# How a nanobody meets a helical face of a DUF7674 family protein

## The surface and the starting binder

The binder, a nanobody, covered a patch of the target built mostly from helices, with a loop stretch beside them. Greasy and aromatic side chains sat there next to acidic ones, so both nonpolar contact and positive charge had possible partners. The target was a DUF7674 family protein from Alphaproteobacteria.

Target sequence: MSAINISFCCHLAFIFPELLSLLEEHLKDNTGEILPHLLMYDYCQLVSNDLGNRPWHKELLHTLEKIYSETDDDISNLIAVSFIESIHFTNDLDNKYTSLLGPKLLKHYNLVFKGYKT

Starting binder sequence: QVQLVESGGGLVQAGDSLTLSCAASGRTDIINIMGWFRQHPGKEREFVASINLRGGSTYYADSVKGRFTISRDDVKNMVYLQMNSLKPEDTAVYYCAAMVLYGDRLREKYAAYWGQGTQVTVSS

Predicted structure:
């Protein structure tokens, strides 16, 4: 759908090679097409696995924070809806995201998870 | 935060029709795609049909194309599966499921909410 969102998902896998196998698997599963919201969800699940114990997790979250804006742009919406809100469906047992997210993403995380966890 | 409740299952004869219903409640505003999976005895669940709630586009498994129709009622937060020309091989537990992610169709990997299932039995 959005070429900007597709480009962003690919760019993340270029910066963070740990994501490359997810991108390749996604392309195989979707006949060479990228569905950005599904792929971003998969990125969230991978980062959430053993969160904080791998240096690239912190670097990725920092990168998302730098790019994220509270304006209504395509990439920020993708990050909010398909990465941050997807944390709800991970097993974040130690609530580690609260110590790792930058201030803009943490604000959105708290808005979403304050409503869901109670 | 979303609950899905199926209804309408039962025992029918081959060639009969049956309509399944799925009622969504709770935070229904977050649901983007709803639809149905089924699980035959001793087999893995398989996709049946889905409907995108934002644009109304529908998808069907090849085994049910032309016989099953998925539809919705946005006012009632209901999704329906009209099953025509039922065959014994349609016998399964049917599950309603929902995705909160944007996507092309209901995909088991990304389905966040599931109903308890309703049995459909088609005798020959």
């Amino acid at each position: 759908m959005s070429a900007i969102n597709i480009s962003f998902c690919c760019h993340l896998a270029f910066i963070f090679p740990e994501l490359l196998s997810l991108l390749e698997e996604h392309l195989k599963d979707n006949t060479g097409e990228i569905l950005p919201h599904l792929l971003m969800y998969d990125y969230c699940q991978l980062v959430s696995n053993d969160l904080g114990n791998r240096p690239w997790h912190k670097e990725l979250l920092h990168t998302l924070e730098k790019i994220y804006s509270e304006t209504d742009d395509d990439i920020s919406n993708l990050i909010a809806v398909s990465f941050i809100e997807s944390i709800h469906f991970t097993n974040d047992l130690d609530n580690k995201y609260t110590s790792l997210l930058g201030p803009k993403l943490l604000k959105h995380y708290n808005l979403v998870f304050k409503g869901y966890k109670t | 935060q979303v609950q899905l409740v199926e209804s309408g299952g039962g025992l029918v004869q081959a060639g009969d029709s049956l309509t399944l219903s799925c009622a969504a409640s709770g935070r229904t505003d977050i649901i983007n795609i709803m639809g149905w999976f089924r699980q035959h005895p001793g087999k893995e669940r398989e996709f049946v049909a889905s409907i995108n709630l934002r644009g109304g586009s529908t998808y069907y498994a090849d085994s049910v194309k032309g016989r099953f129709t998925i539809s919705r009622d946005d006012v009632k937060n209901m999704v329906y599966l009209q099953m025509n020309s039922l065959k014994p091989e349609d016998t399964a537990v049917y599950y309603c499921a929902a995705m909160v992610l944007y996507g092309d169709r209901l995909r088991e990997k990304y389905a966040a909410y599931w109903g308890q299932g309703t049995q459909v039995t088609v005798s020959s």

Residues are numbered sequentially along each chain. Every structure and every binding outcome described here was computed; none was measured.

In the starting model, the binder's third loop (CDR3) did most of the work. Leu101 and Tyr110 lay against the target's Leu38 and Tyr41, and Tyr110 also hydrogen-bonded to target Asp42. Lys109 formed a salt bridge with that same aspartate. Val100 and Ala112 touched target Phe89, while Gln1, at the binder's front end, reached the target's Gly115 and Tyr116.

## The first loop and the tip of the third

The first mutant combined Ile30 to Phe, in CDR1, with Arg107 to Ser, in CDR3. Ile30 had only grazed target Tyr116, while Arg107 had hydrogen-bonded to target Asn30. The two mutations were predicted to leave the binder a weaker one, and the starting design was kept. The pose shifted, Phe30 found no lasting contact, and Ser107 only brushed target Leu38. Serine was perhaps too short to replace the arginine's hydrogen bond.

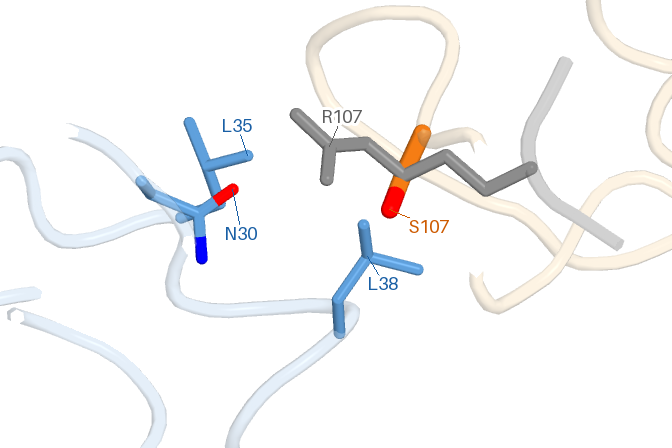
Arg107 to Ser, with the old side chain in gray, the new one in orange, and target residues Asn30, Leu35 and Leu38 in blue. Each close-up shows one of several predicted models, with close polar atoms joined by dashes; the text follows the consensus of the predictions, so the two can differ.

The next mutant tested Ile30 to Asn alone, again replacing a side chain that barely met target Tyr116. For this mutation and binding to the target, the predicted direction was neither up nor down, and the starting design stayed in place. Asn30 made no lasting contact, which fits a position that had contributed little.

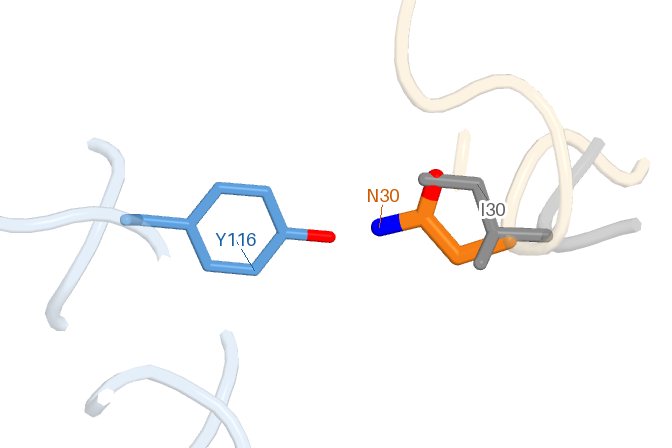
Ile30 to Asn beside target Tyr116.

Asn32 to Lys, in CDR1, was then paired with Tyr102 to Lys, in CDR3. Asn32 had touched nothing steadily; Tyr102 had rested on target His37. The predicted outcome for engagement of the target was an improvement, and this mutant became the best design so far. Lys102 still rested on His37, Lys32 had no settled partner, and Val100 and Ala112 lost Phe89. These contacts do not explain the gain.

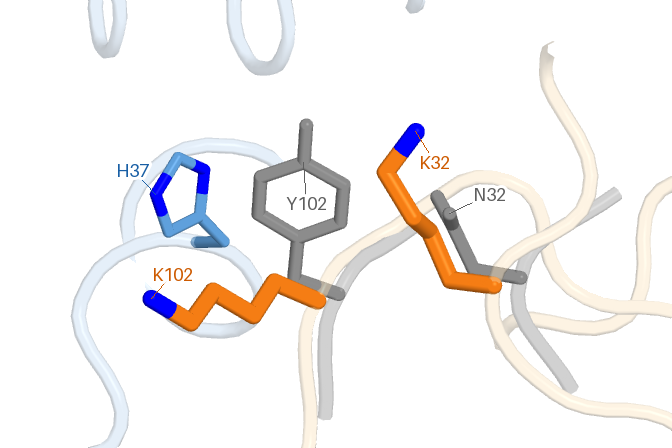
Tyr102 to Lys and Asn32 to Lys, with target His37.

## The body of the third loop

Three CDR3 mutations came next: Asp104 to Asn, Arg107 to Asn and Tyr110 to Phe. Asp104 had lain against target Leu35, Arg107 had bonded to target Asn30, and Tyr110 had covered Leu38, Tyr41 and Asp42 while hydrogen-bonding to Asp42. Applied to this binder, they yielded a much looser predicted binder, and were dropped. The model could not place this mutant reliably, so its contacts cannot be read. Phenylalanine does lack the hydroxyl of tyrosine, a possible part of the loss.

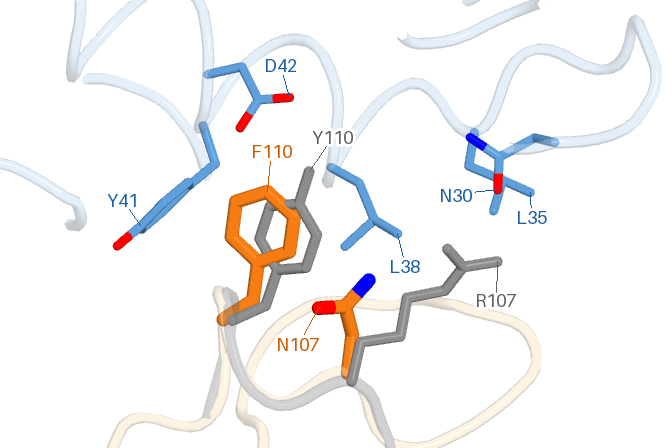
Tyr110 to Phe and Arg107 to Asn, laid onto the earlier design's pose, near target Asn30, Leu38, Tyr41 and Asp42.

Another triple mutant carried Leu101 to Pro, Arg105 to Lys and Arg107 to Tyr. Leu101 had covered target Leu38, Tyr41 and Ser82, Arg105 had no steady contact, and Arg107 had bonded to Asn30. In silico, the set should raise affinity for the target, and it was carried forward. Pro101 kept Leu38 and Tyr41, and Tyr107 settled on Leu38. The pose shifted: Lys109 lost Asp42, but Arg27 met Tyr116, Val100 met Tyr41, and Lys32 formed a salt bridge with target Glu85. That new pairing of opposite charges may have helped.

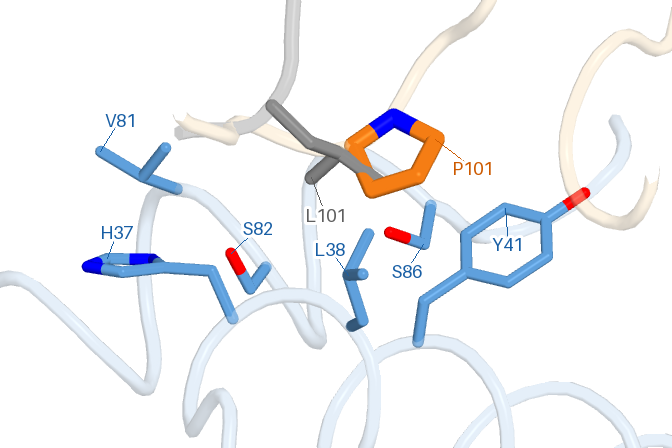
Leu101 to Pro, among target His37, Leu38, Tyr41 and Ser82.

Pro101 to Val was joined by Tyr107 to Arg. Pro101 had rested on target Leu38 and Tyr41, and Tyr107 on Leu38. The pair was predicted to leave the binder a far weaker one, so the best design so far was unchanged. Yet Val101 added His37 to its contacts, Arg107 stayed on Leu38, and Lys109 gained salt bridges with Glu25 and Asp42. Only Val100's contact with Tyr41 disappeared. The contacts do not account for so large a drop.

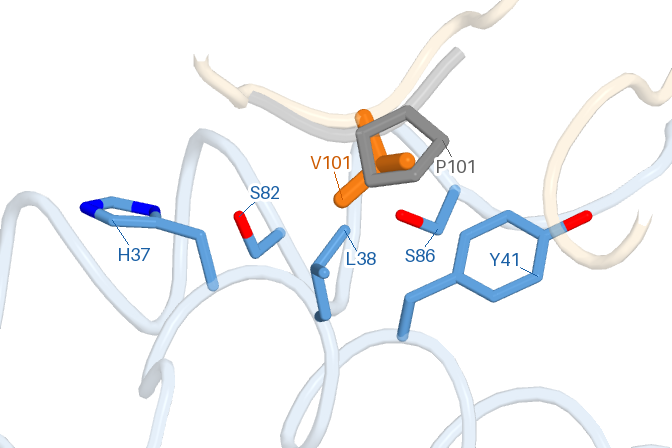
Pro101 to Val, near target His37, Leu38 and Tyr41.

Pro101 to Val returned, this time with Gly103 to Asp. Gly103 had no steady contact with the target. For this pair and binding to the target, the predicted direction was steeply downward, and it was set aside. Val101 again touched His37, Leu38 and Tyr41, Val100 again lost Tyr41, and Asp103 lay against Leu38. A charged side chain on a greasy one is a poor match, which may have contributed.

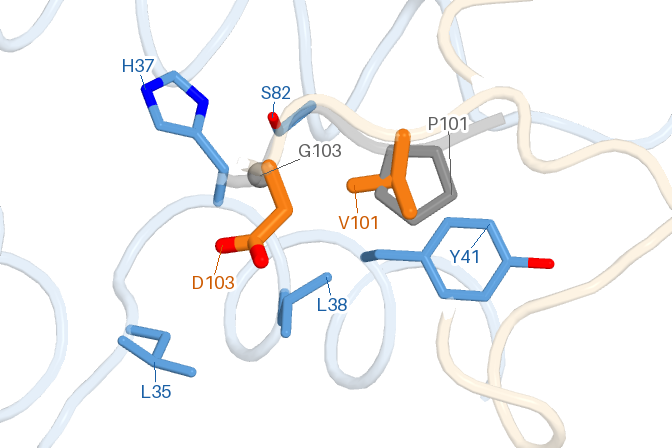
Pro101 to Val and Gly103 to Asp, with target Leu35, His37, Leu38 and Tyr41.

## Tyr110 and its partners

Arg54 to Leu, in CDR2, was combined with Tyr110 to Gln. Arg54 had formed a salt bridge with target Glu85; Tyr110 still held Leu38, Tyr41 and Asp42. The predicted outcome for engagement of the target was a large loss, and neither mutation was kept. No trustworthy pose emerged. Leucine cannot pair with Glu85's charge and glutamine has no aromatic ring, so either change could have hurt.

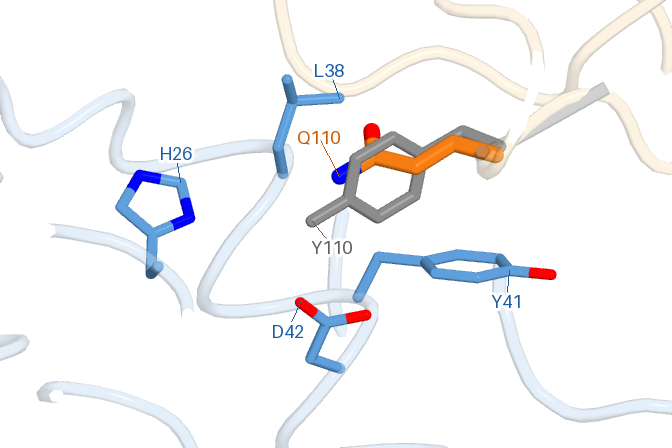
Tyr110 to Gln, laid onto the earlier design's pose, near target Leu38, Tyr41 and Asp42.

Arg27 to Leu, in CDR1, came with Tyr110 to Phe. Arg27 had lain on target Tyr116, and Tyr110 had its usual three neighbors and its bond to Asp42. Applied to this binder, the pair yielded a far looser predicted binder and was rejected. The mutant's position was again uncertain. Phenylalanine keeps the ring but not the hydroxyl, which suggests that tyrosine's polar end mattered, though Leu27 may share the blame.

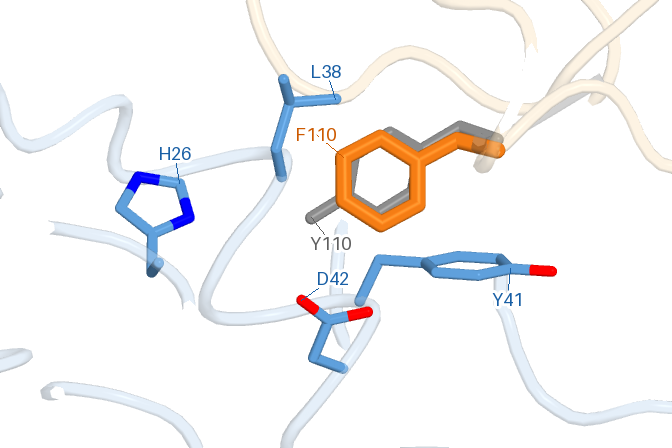
Tyr110 to Phe, laid onto the earlier design's pose, with target His26, Leu38, Tyr41 and Asp42.

Val100 to Thr was tried with Tyr110 to His. Val100 had touched target Tyr41, next to Tyr110's own contacts with Leu38, Tyr41 and Asp42. In silico, the two should lower affinity for the target by a wide margin, so the best design so far stood. The model offered no dependable pose. Histidine is aromatic but smaller than tyrosine and has no hydroxyl, a plausible source of trouble.

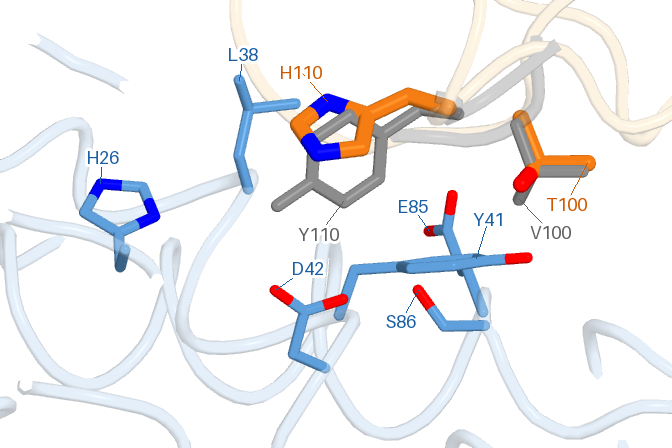
Tyr110 to His and Val100 to Thr, laid onto the earlier design's pose, near target Leu38, Tyr41, Asp42 and Ser86.

Lys109 to Arg accompanied Tyr110 to Arg. Lys109 had a salt bridge with target Asp29, and Tyr110 held Leu38, Tyr41 and Asp42. The pair was predicted to leave the binder a far weaker one, and was not adopted. Its pose could not be trusted either. Since Arg109 keeps the positive charge, the missing aromatic ring at 110 is the likelier problem, but the two were not separated.

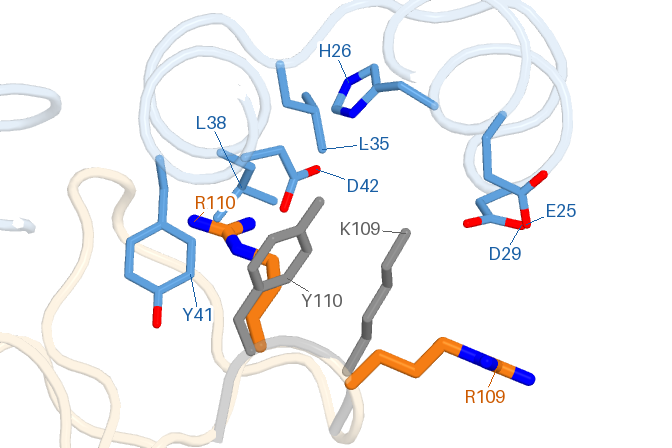
Tyr110 to Arg and Lys109 to Arg, laid onto the earlier design's pose, with target Glu25, Asp29, Leu38, Tyr41 and Asp42.

## The first loop, Arg54 and Tyr107

Arg27 to Lys was paired with Tyr107 to Ser. Arg27 had lain on target Tyr116, and Tyr107 on Leu38. For this pair and binding to the target, the predicted direction was downward, and the previous best was retained. Lys27 stayed on Tyr116 and added a hydrogen bond from its backbone, but Ser107 lost the target. Serine was probably too small to cover Leu38.

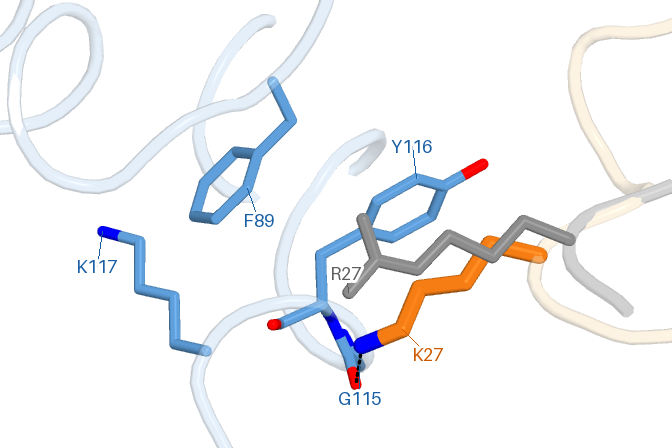
Arg27 to Lys, near target Phe89, Gly115 and Tyr116.

Ile30 to Asn was now tested again by itself, on the altered binder. Ile30 had just grazed target Glu85, Val112 and Tyr116. The predicted outcome for engagement of the target was an improvement, and Asn30 was carried forward. Its side chain hydrogen-bonded to the backbone of Glu85 and lay against that residue. Arg27 moved from Tyr116 to Phe89 and the backbone of Phe113, and Lys32 now also lay along Glu85. A polar side chain probably suited this spot better than a greasy one. The same mutation had changed nothing in the starting design, so its value depended on its surroundings.

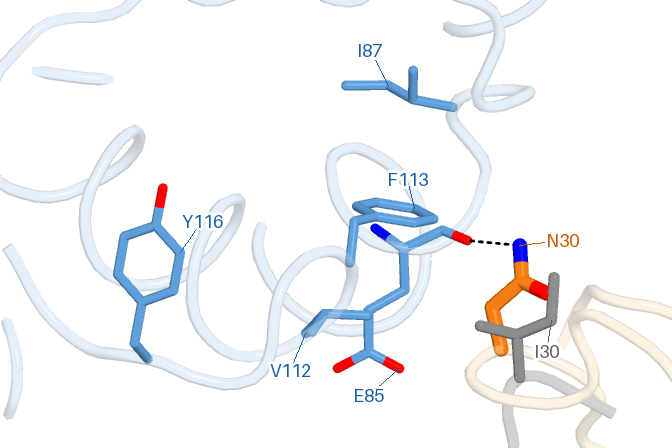
Ile30 to Asn, among target Glu85, Val112, Phe113 and Tyr116.

Arg54 to Ile was combined with Tyr107 to Lys. Arg54 had its salt bridge with target Glu85, and Tyr107 its contact with Leu38. Applied to this binder, they yielded a looser predicted binder and were discarded. Lys107 stayed on Leu38, but Ile54 had no steady contact and Lys32 no longer lay along Glu85. Uncharged isoleucine could not replace the salt bridge, a likely part of the loss.

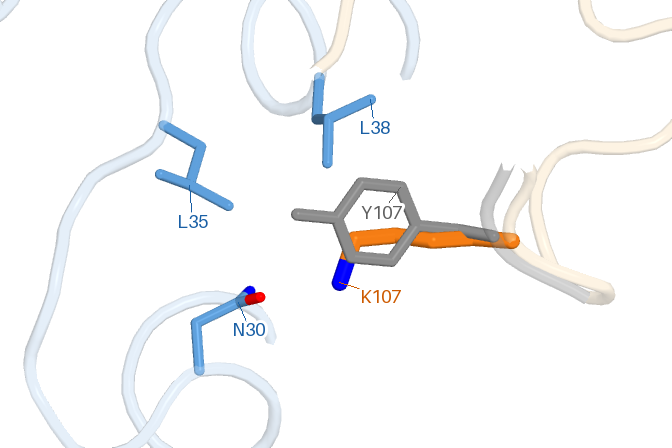
Tyr107 to Lys, near target Asn30, Leu35 and Leu38.

Arg27 to Ile was joined by Lys102 to Ser. Arg27 had touched target Phe89 and bonded to the backbone of Phe113; Lys102 had rested on His37 and Val81. In silico, the pair should raise affinity for the target, and it became the best design so far. Ile27 lay against Phe89 and Tyr116, and Ser102 kept His37. Gln1 now bonded to His88 and to the backbone of Phe89. Nonpolar isoleucine may suit those two aromatic residues, though the pair was never split.

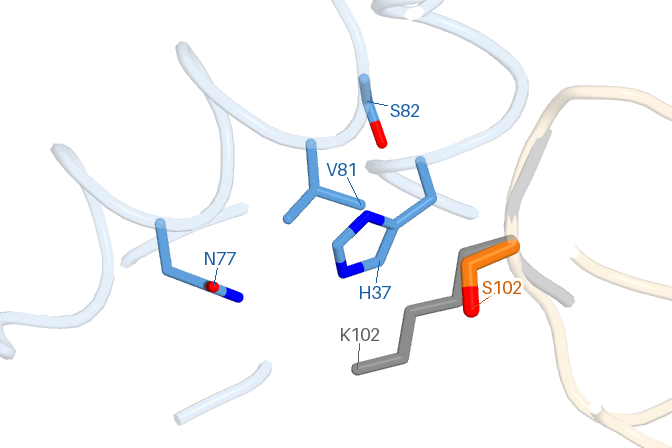
Lys102 to Ser, with target His37, Val81 and Ser82.

Next came Thr28 to Arg, Arg54 to Tyr and Ser102 to Asn. Thr28 had hydrogen-bonded to target Tyr116 through its backbone, Arg54 had paired with Glu85, and Ser102 had touched His37. The three were predicted to leave the binder a weaker one, and were not kept. Arg28 lay on Tyr116 and Asn102 on His37, but Tyr54 found no steady partner and Gln1 lost His88 and Phe89. Losing the charge at 54 is one probable cause.

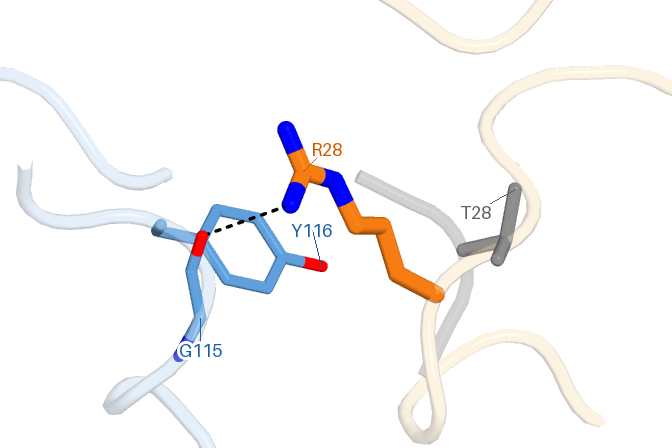
Thr28 to Arg, beside target Gly115 and Tyr116.

Asn30 to Ile was paired with Lys32 to Asn. Asn30 had bonded to the backbone of target Glu85 and touched Phe113; Lys32 had bonded to the backbone of Val81 and formed a salt bridge with Glu85. For this pair and binding to the target, the predicted direction was sharply downward, and both earlier residues were retained. The pose shifted, Ile30 lost the target, Asn32 merely skimmed Tyr41 and Glu85, and Gln1 let go of His88 and Phe89. Neutral asparagine cannot replace lysine's charge, which may explain part of the drop.

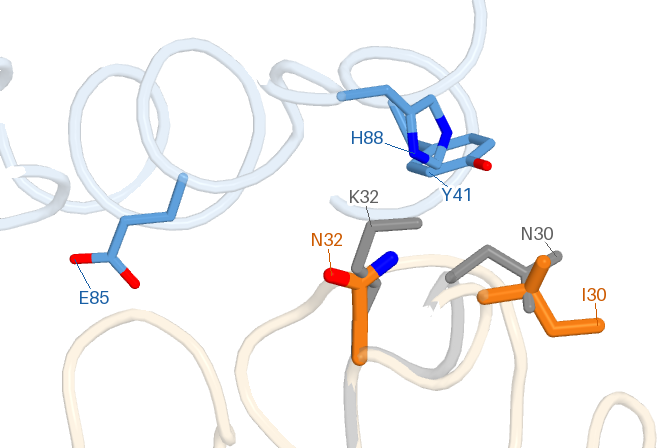
Asn30 to Ile and Lys32 to Asn, with the old binder laid onto the new pose, near target Tyr41, Glu85 and His88.

Asp29 to Leu, in CDR1, came with Pro101 to Ile. Asp29 had hydrogen-bonded to target Tyr116 through both backbone and side chain, and Pro101 had rested on Leu38 and Tyr41. The predicted outcome for engagement of the target was a large loss, and the best design so far remained. No reliable pose was found. Leucine's side chain cannot hydrogen-bond, a possible reason, but Ile101 may have contributed.

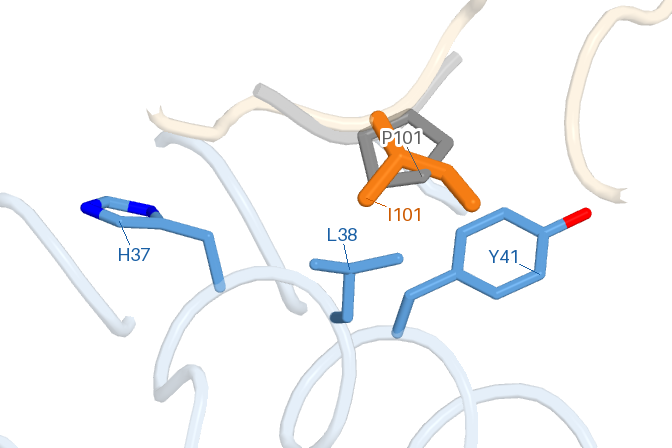
Pro101 to Ile, with target His37, Leu38 and Tyr41.

## The best design overall

The best design was the one that gained Ile27 and Ser102. It also carried Asn30, Lys32, Pro101, Lys105 and Tyr107, and was predicted to bind far better than the start.

Best binder sequence: QVQLVESGGGLVQAGDSLTLSCAASGITDNIKIMGWFRQHPGKEREFVASINLRGGSTYYADSVKGRFTISRDDVKNMVYLQMNSLKPEDTAVYYCAAMVPSGDKLYEKYAAYWGQGTQVTVSS

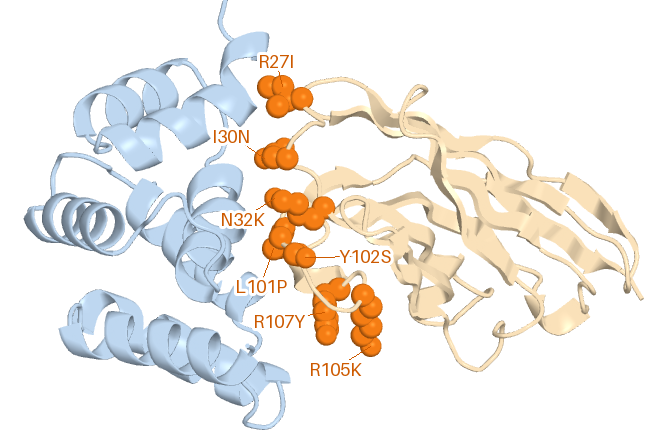
The whole complex, with the target in pale blue, the binder in pale orange, and the side chains that differ from the start as orange spheres.

## What this target wants from a binder

The predictions favor a binder with three kinds of contact. The first is an aromatic anchor. Tyr110 covers the target's Leu38 and Tyr41 and bonds to Asp42; every mutant that replaced it, with Phe, Gln, His or Arg, fell far behind, though always alongside other changes. Tyr107 on Leu38 is also favored, since mutants with Ser, Asn, Arg or Lys there all lost, again in combination.

The second is positive charge facing the target's acids. Arg54 and Lys32 both pair with Glu85, and Lys109 with Glu25 and Asp29. Uncharged replacements at 54 and the return to Asn at 32 accompanied losses, so they are best avoided.

The third is a well-matched first loop. Asn30 has the clearest support, because it was tested alone, but it helped only once the surroundings had changed. Asp29 is worth keeping for its bonds to Tyr116. Ile27 looks suited to Phe89 and Tyr116, yet Leu27 appeared in a failed pair, so a greasy side chain there is no guarantee.

Position 101 calls for caution. Proline was favored, while valine and isoleucine appeared only in mutants that fell far behind, and valine did so despite touching more of the target. A longer list of contacts is not, by itself, a sign of a better binder.